A phenylalanine stands on a strand near the N terminus of the target, a DUF4440 domain-containing protein from Caenorhabditis elegans, in a site made of strands, loops and part of a helix. An 84-residue minibinder lays its first strand along that one, and its second strand against a stretch farther down the target chain.

Target sequence: MLVLRLFNTQKARLSQLPKASNEIVKDFISKLANAAGSRDKLSDCFTHDFQFFGCGYTVNKAPFVEKHLATPNPEPLIPKCSSFNGNDSKISFTASHQDGPRENIVDLVISREEKDSPWRLQSGKITNCP

Starting binder: SNYPFTKVSGVLLMTLPNGFETSYFFKDKEEFLEKAPETEKKLLESIKKVVSDKKKAKKYMKELKEQMKKIVEKVKKEVAEEKQ

Structure prediction before any mutation:
Amino acid sequence: MLVLRLFNTQKARLSQLPKASNEIVKDFISKLANAAGSRDKLSDCFTHDFQFFGCGYTVNKAPFVEKHLATPNPEPLIPKCSSFNGNDSKISFTASHQDGPRENIVDLVISREEKDSPWRLQSGKITNCP
Amino acid sequence: SNYPFTKVSGVLLMTLPNGFETSYFFKDKEEFLEKAPETEKKLLESIKKVVSDKKKAKKYMKELKEQMKKIVEKVKKEVAEEKQ
């Protein structure tokens, strides 16, 4: 049976239930924001093979991390939707990110190596390029 | 712009028996109501994409429409009561 539920993001959930993708995404965005200013913490938020696909360019992990470190007050990622991608170790989510006057819509993938491993950003792609 | 994480106040979660799960985020009840038709359309397309058995897909699409209607009616009632 299909189950559809609407709830507040600050609502306490039962601890025995597996986390839904929205809870994992919220926690990951918080982790990423809390890593600001620390190269080691920030680098640990990404897989070693992370790639970001911008408008006409591709950036690997190291230069992406350096750019993020150089941004003292980064605009937040605002999640729009999320889902598990085939299994419980990969999540696809869409977020918006304000870049000056431009709102980028970004498709992101986070993954973990196994059930108890930390979630890390595997890829990002701007989808609303001109 | 100084938040360590996003401000999101509502989530619509769909789960299917085959393990597929997807969520949509809304900042408030008004945004949910505004985007509900678009969100329902996206959820219907997701069912078509991830459920290969056409009979099961039609059953789930019917269940989605029924449950979305009830949720939208409940939220409309809540918003109306908050404006009193």
């Amino acid at each position: 049976m299909l189950v559809l539920r609407l709830f507040n993001t600050q609502k306490a959930r039962l601890s025995q239930l597996p986390k839904a993708s929205n809870e994992i995404v919220k926690d990951f965005i918080s982790k990423l924001a809390n890593a600001a200013g620390s190269r080691d913490k920030l680098s640990d938020c990404f897989t070693h093979d992370f790639q970001f696909f911008g408008c006409g360019y591709t950036v690997n992990k190291a230069p992406f991390v350096e750019k993020h470190l150089a941004t003292p007050n980064p605009e937040p990622l605002i999640p729009k939707c999320s889902s598990f991608n085939g299994n419980d170790s990969k999540i696809s989510f869409t977020a918006s990110h304000q870049d000056g006057p431009r709102e980028n819509i970004v498709d992101l993938v986070i993954s973990r190596e196994e059930k108890d491993s930390p979630w890390r950003l595997q890829s990002g792609k701007i989808t609303n390029c001109p | 712009s100084n938040y360590p994480f996003t401000k999101v106040s509502g989530v619509l979660l769909m789960t299917l028996p085959n393990g597929f799960e997807t969520s949509y985020f809304f900042k408030d009840k008004e945004e949910f109501l505004e985007k509900a038709p678009e969100t329902e359309k996206k959820l219907l397309e997701s069912i078509k994409k991830v459920v290969s058995d056409k009979k099961k897909a039609k059953k789930y699409m019917k269940e989605l429409k029924e449950q979305m209607k009830k949720i939208v009616e409940k939220v409309k009632k809540e918003v109306a009561e908050e404006k009193q």

Every structure and every statement about binding here is computed, not measured. Each mutant is built from and compared with the reference, the best design up to that point.

## Mutant 1: Phe25Asp

Phe25Asp, in the binder's second strand, brings a large predicted loss. The phenylalanine rests against target Asn22, Pro79, Lys80 and Cys81, while its backbone pairs with Lys80. With aspartate, no reliable complex is predicted. A small charged group probably cannot replace the broad nonpolar surface of the ring.

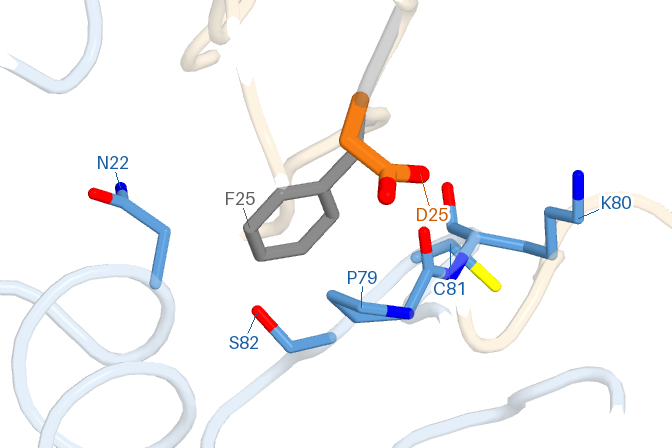
Phe25Asp, overlaid on the earlier pose near target Asn22 and Pro79 to Ser82, with the old side chain gray, the new one orange and target residues blue. The close-ups each come from a single predicted structure, whose polar contacts are dashed; the text goes by what most predictions agree on, which may be fewer bonds.

## Mutant 2: Leu13Ile and Glu21Val

With Leu13Ile and Glu21Val, predicted affinity decreases sharply. In the reference, binder Leu13 pairs its backbone with target Arg5 and touches Phe7 and Ala20. Binder Glu21 hydrogen-bonds to both the side chain and backbone of target Ser21, which valine's side chain cannot do. The mutant has no dependable pose, and either change could be responsible.

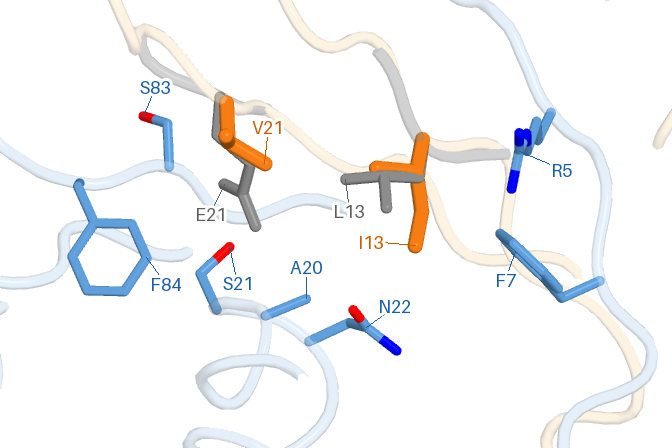
Leu13Ile and Glu21Val with target residues including Phe7, Ala20, Ser21 and Phe84.

## Mutant 3: Thr22Ser

Thr22Ser, in the second strand, leaves predicted affinity about where it was. The threonine hydrogen-bonds to the backbone of target Ser82, whereas serine only grazes Ser82 and Ser83. Binder Pro4 meanwhile picks up target Pro76. The hydrogen bond appears dispensable, and the reference stays.

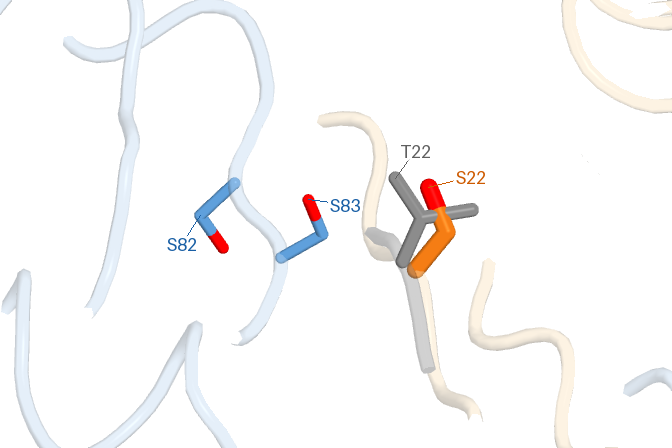
Thr22Ser beside target Ser82 and Ser83.

## Mutant 4: Thr22Gln

Thr22Gln comes out ahead in the prediction. Glutamine also gives up the bond to target Ser82, but it lies against Ser83. Its longer polar side chain may cover this small, polar neighbor better than threonine or serine can. This mutant becomes the reference.

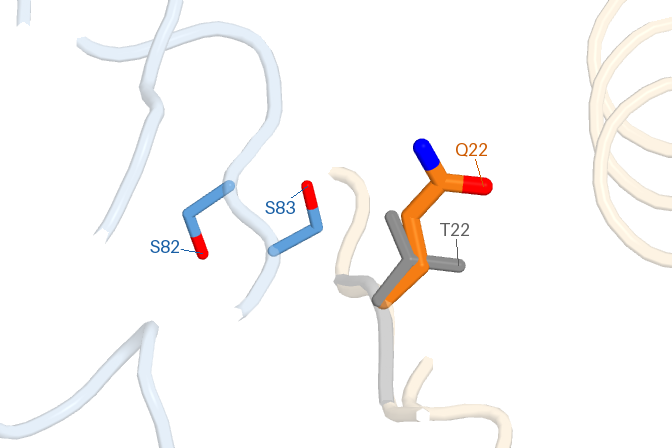
Thr22Gln next to target Ser82 and Ser83.

## Mutant 5: Phe5Lys and Tyr24Thr

Phe5Lys with Tyr24Thr performs much like the reference in silico. Phe5, in the binder's N-terminal loop, touches target Lys26, Ile29 and Pro79 and bonds through its backbone to Gln10; lysine finds no lasting partner. In the second strand, Tyr24 lies on target Cys81, which threonine hardly reaches. Neither ring seems essential, and neither change is kept.

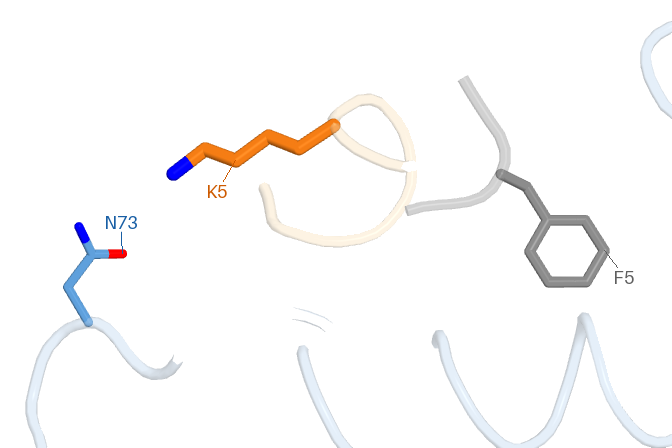
Phe5Lys near target Asn73, with the old binder overlaid on the new pose.

## Mutant 6: Glu21Lys

Glu21Lys is expected to be a far weaker binder. Here the glutamate hydrogen-bonds to target Ser21, touches Ala20 and Phe84, and pairs its backbone with Phe84. With lysine, the prediction settles on no trustworthy pose. A carboxylate accepts hydrogen bonds while lysine's amino group donates them, so the fit to Ser21 is probably lost.

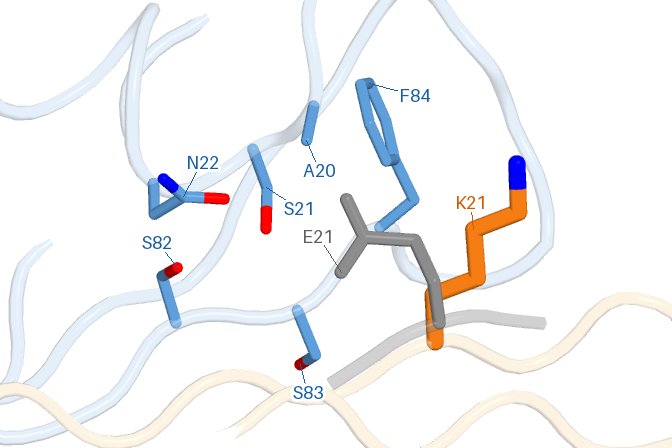
Glu21Lys among target Ala20 to Asn22 and Ser82 to Phe84.

## Mutant 7: Tyr24Phe

Tyr24Phe is a draw in the prediction. The ring sits on target Cys81 with or without its hydroxyl, which evidently adds little. Elsewhere, binder Phe25 gains target Val25, while binder Phe5, Phe20 and Glu21 lose some contact. The reference keeps tyrosine.

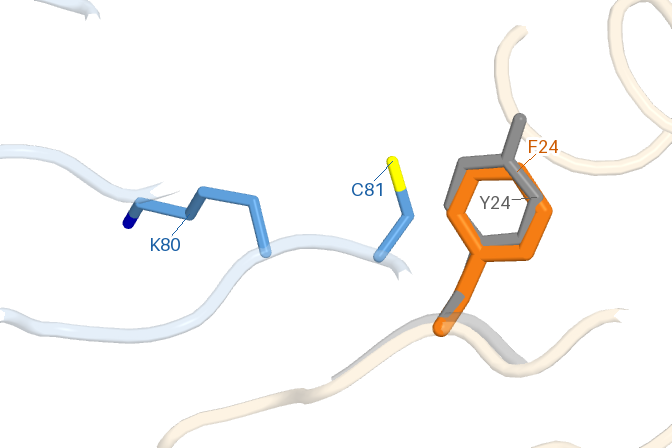
Tyr24Phe beside target Lys80 and Cys81.

## Mutant 8: Thr6Tyr and Glu21Tyr

Combining Thr6Tyr and Glu21Tyr gives a mutant that underperforms badly in silico. Binder Thr6, in the N-terminal loop, only brushes target Gln10, while Glu21 holds Ser21. No credible complex emerges with the tyrosines. Losing the carboxylate is the likelier cause, given Glu21Lys, though the pair cannot be separated.

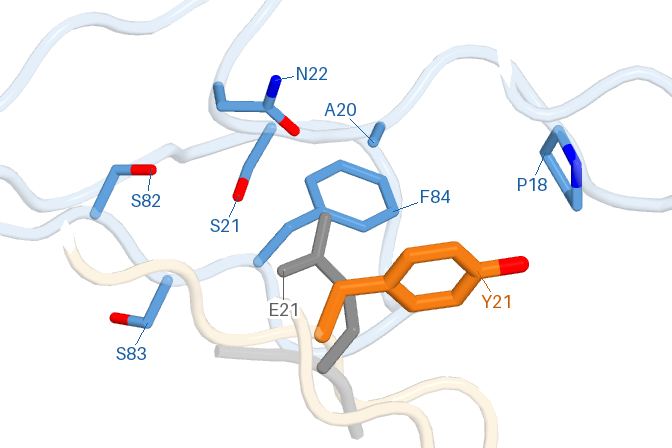
Glu21Tyr with target residues including Pro18, Ser21 and Phe84.

## Mutant 9: Pro17Ile

Pro17Ile causes a steep drop in predicted affinity. The proline, in the loop between the binder's strands, touches only target Met1, yet the mutant has no reliable pose. That contact hardly explains the result. Proline restricts the backbone, and it may shape the turn that positions both strands.

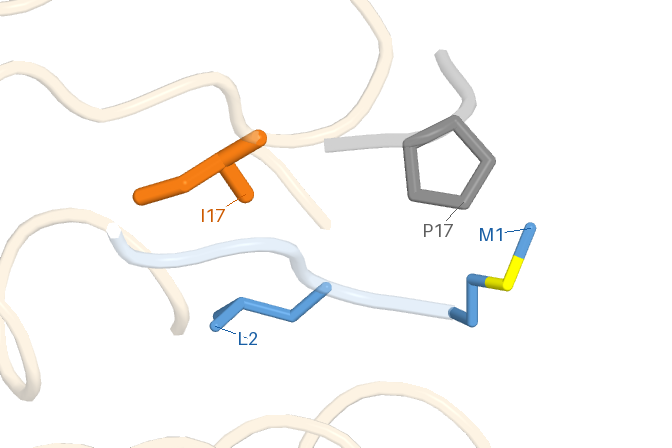
Pro17Ile near target Met1 and Leu2, with the mutant overlaid on the earlier pose.

## Mutant 10: Leu64Val

Leu64Val, in the binder's second helix, comes out behind in the prediction. Leucine spans target Leu2 and Leu4, but the shorter valine reaches only Leu2. Binder Glu63 gains contact with Leu2 as Met14 loses it, and Phe20 and Glu21 lose contacts with target Ser83 and Phe84. The leucine patch seems to need the longer side chain here.

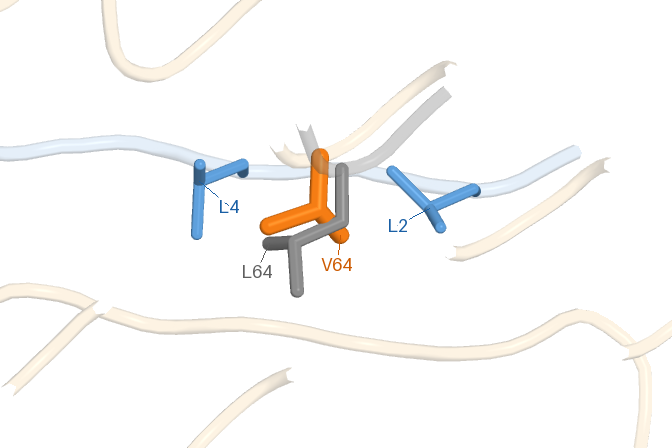
Leu64Val facing target Leu2 and Leu4.

## Mutant 11: Gly10Met

With Gly10Met, in the first strand, predicted affinity increases. Glycine has no side chain and scarcely meets target Phe7 and Thr9. Methionine lies across target Leu6, Phe7 and Asn8, plausibly covering nonpolar surface that was left open. Binder Phe25 also gains target Ser82, while Glu21 loses its backbone pairing with Phe84. Met10 joins Gln22 in the reference.

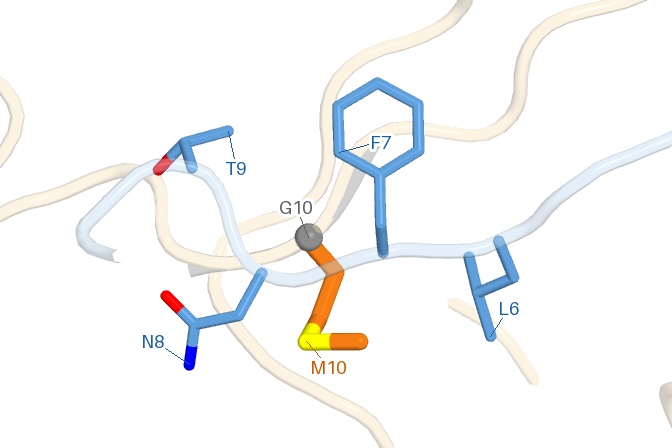
Gly10Met along target Leu6, Phe7, Asn8 and Thr9.

## Mutant 12: Thr15Lys

Thr15Lys makes no appreciable difference to predicted affinity. Both residues pair with target Val3 through the backbone of the first strand, so the side chain probably matters little. Binder Glu21 adds a backbone hydrogen bond to target Ser83, and Leu64 slips off Leu2. Threonine stays.

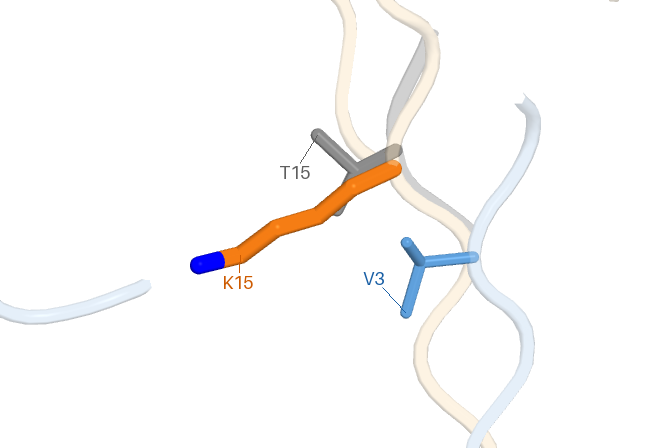
Thr15Lys opposite target Val3.

## Mutant 13: Met68Val

Met68Val, in the second helix, is expected to bind about as well as the reference. Valine still touches target Leu4, as methionine does. Unlike position 64, this position can take a shorter nonpolar residue without losing its partner. The change is not adopted.

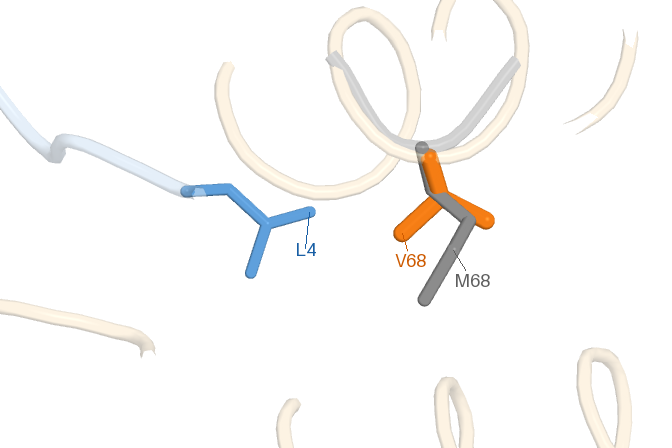
Met68Val against target Leu4.

## Mutant 14: Tyr24Arg

Tyr24Arg finishes level in the prediction. Arginine rests on target Cys81 in place of the ring, and binder Glu21 gains a backbone bond to target Ser83. Together with the phenylalanine and threonine results, this suggests a permissive position. The reference is unchanged.

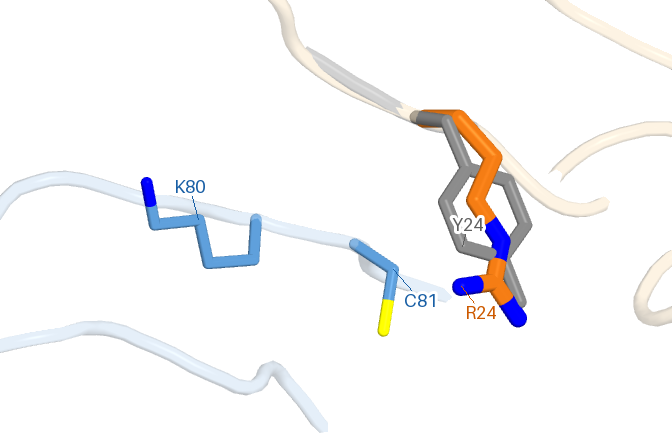
Tyr24Arg near target Lys80 and Cys81.

## Mutant 15: Tyr3Leu and Phe5Asp

Tyr3Leu with Phe5Asp yields neither a predicted gain nor a loss. Binder Tyr3 touches target Ile29 and Pro76 and hydrogen-bonds to the backbone of Leu77, while Phe5 touches Lys26 and Pro79. Neither replacement holds a stable contact, though binder Glu21 again bonds to target Ser83. These loop rings appear to contribute little, and the changes are left behind.

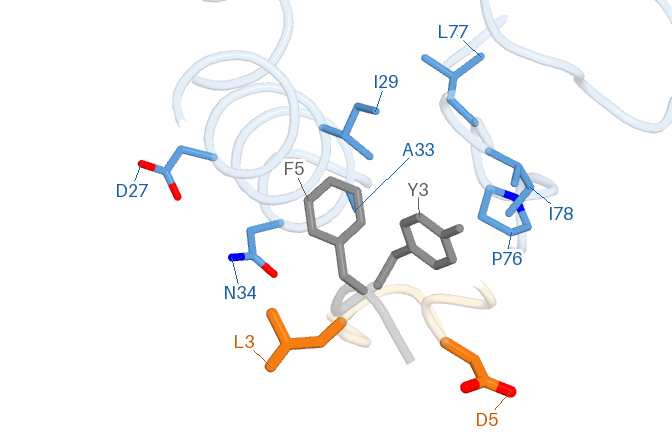
Tyr3Leu and Phe5Asp with target residues including Ile29, Ala33, Pro76 and Leu77.

## Mutant 16: Glu21Arg

Glu21Arg falls far behind in the prediction. Arginine touches target Phe84 and pairs with its backbone, but the hydrogen bonds to Ser21 are gone. Binder Ser23 also loses its bond to target Asn22 and Met10 leaves Phe7, while Ile71 gains Arg5. Every replacement tried for Glu21 removes the carboxylate, which points to its bonds with Ser21 as the feature that matters.

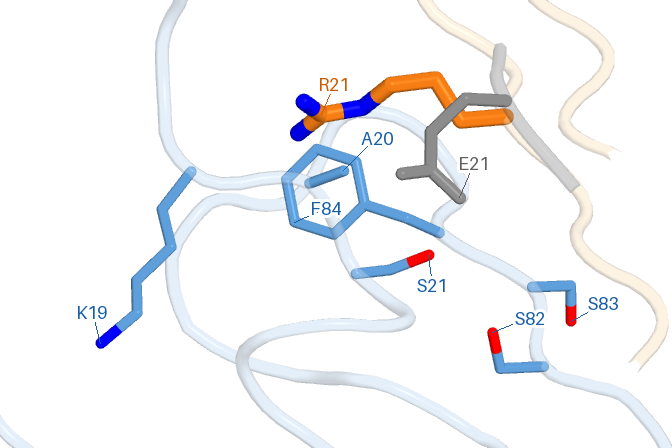
Glu21Arg among target Lys19 to Ser21 and Ser82 to Phe84.

## Mutant 17: Val8Asn and Leu13Met

Val8Asn with Leu13Met outperforms the reference in silico. Binder Val8 touches target Pro79 and bonds through its backbone to Thr9, whereas asparagine merely skims target Asn8. Met13 keeps leucine's pairing with target Arg5 and contact with Phe7.

Nearby, binder Pro4 gains target Ile78, and the backbones of binder Thr6 and Lys7 bond to target Gln10 and Asn8, respectively. Binder Glu21 loses target Phe84, and Phe25 loses Ser82. A resettled N-terminal loop may explain the predicted gain, but neither change can be credited alone. Both are kept.

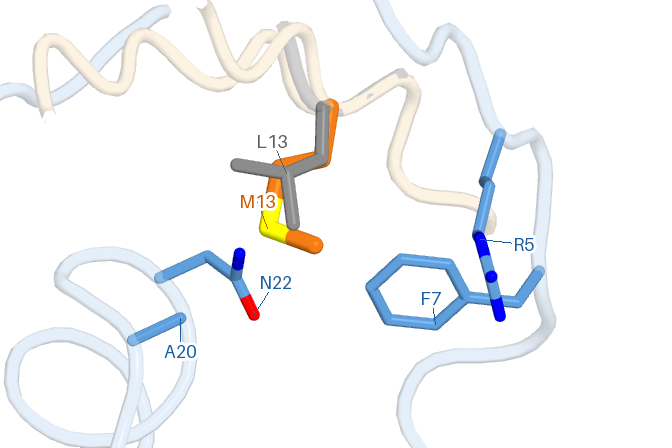
Leu13Met with target Arg5, Phe7, Ala20 and Asn22.

## What the target wants

The best design carries Val8Asn, Gly10Met, Leu13Met and Thr22Gln. It is expected to be a much stronger binder than the start, and its interface is predicted with confidence.

Final binder: SNYPFTKNSMVLMMTLPNGFEQSYFFKDKEEFLEKAPETEKKLLESIKKVVSDKKKAKKYMKELKEQMKKIVEKVKKEVAEEKQ

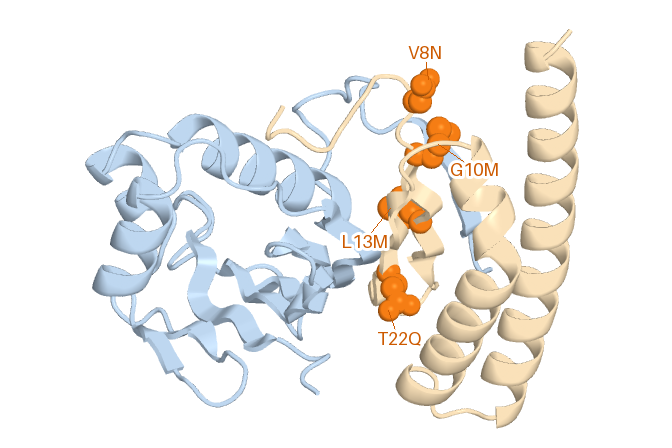
The whole final complex, with the target pale blue, the binder pale orange and side chains that differ from the start as orange spheres.

The predictions favor a binder that pairs its backbone with target Val3, Arg5, Phe7 and Thr9 on one side and with Lys80 and Ser82 on the other. Nonpolar side chains cover the target's Leu2, Leu4, Leu6 and Phe7. Among these, methionine is preferred to glycine at binder position 10, and leucine to valine at 64.

The binder's second strand does best with glutamate at 21 to bond with target Ser21, glutamine at 22 against Ser83, and phenylalanine at 25 over Pro79 to Cys81. Proline is favored in the turn at 17, while Asn8 and Met13 are supported only as a pair. Binder positions 3, 5, 15, 24 and 68 tolerate the changes tried.

The predictions argue against replacing the binder's carboxylate at 21, particularly with a positive charge, and against aspartate at 25, isoleucine at 17 or a shorter side chain at 64.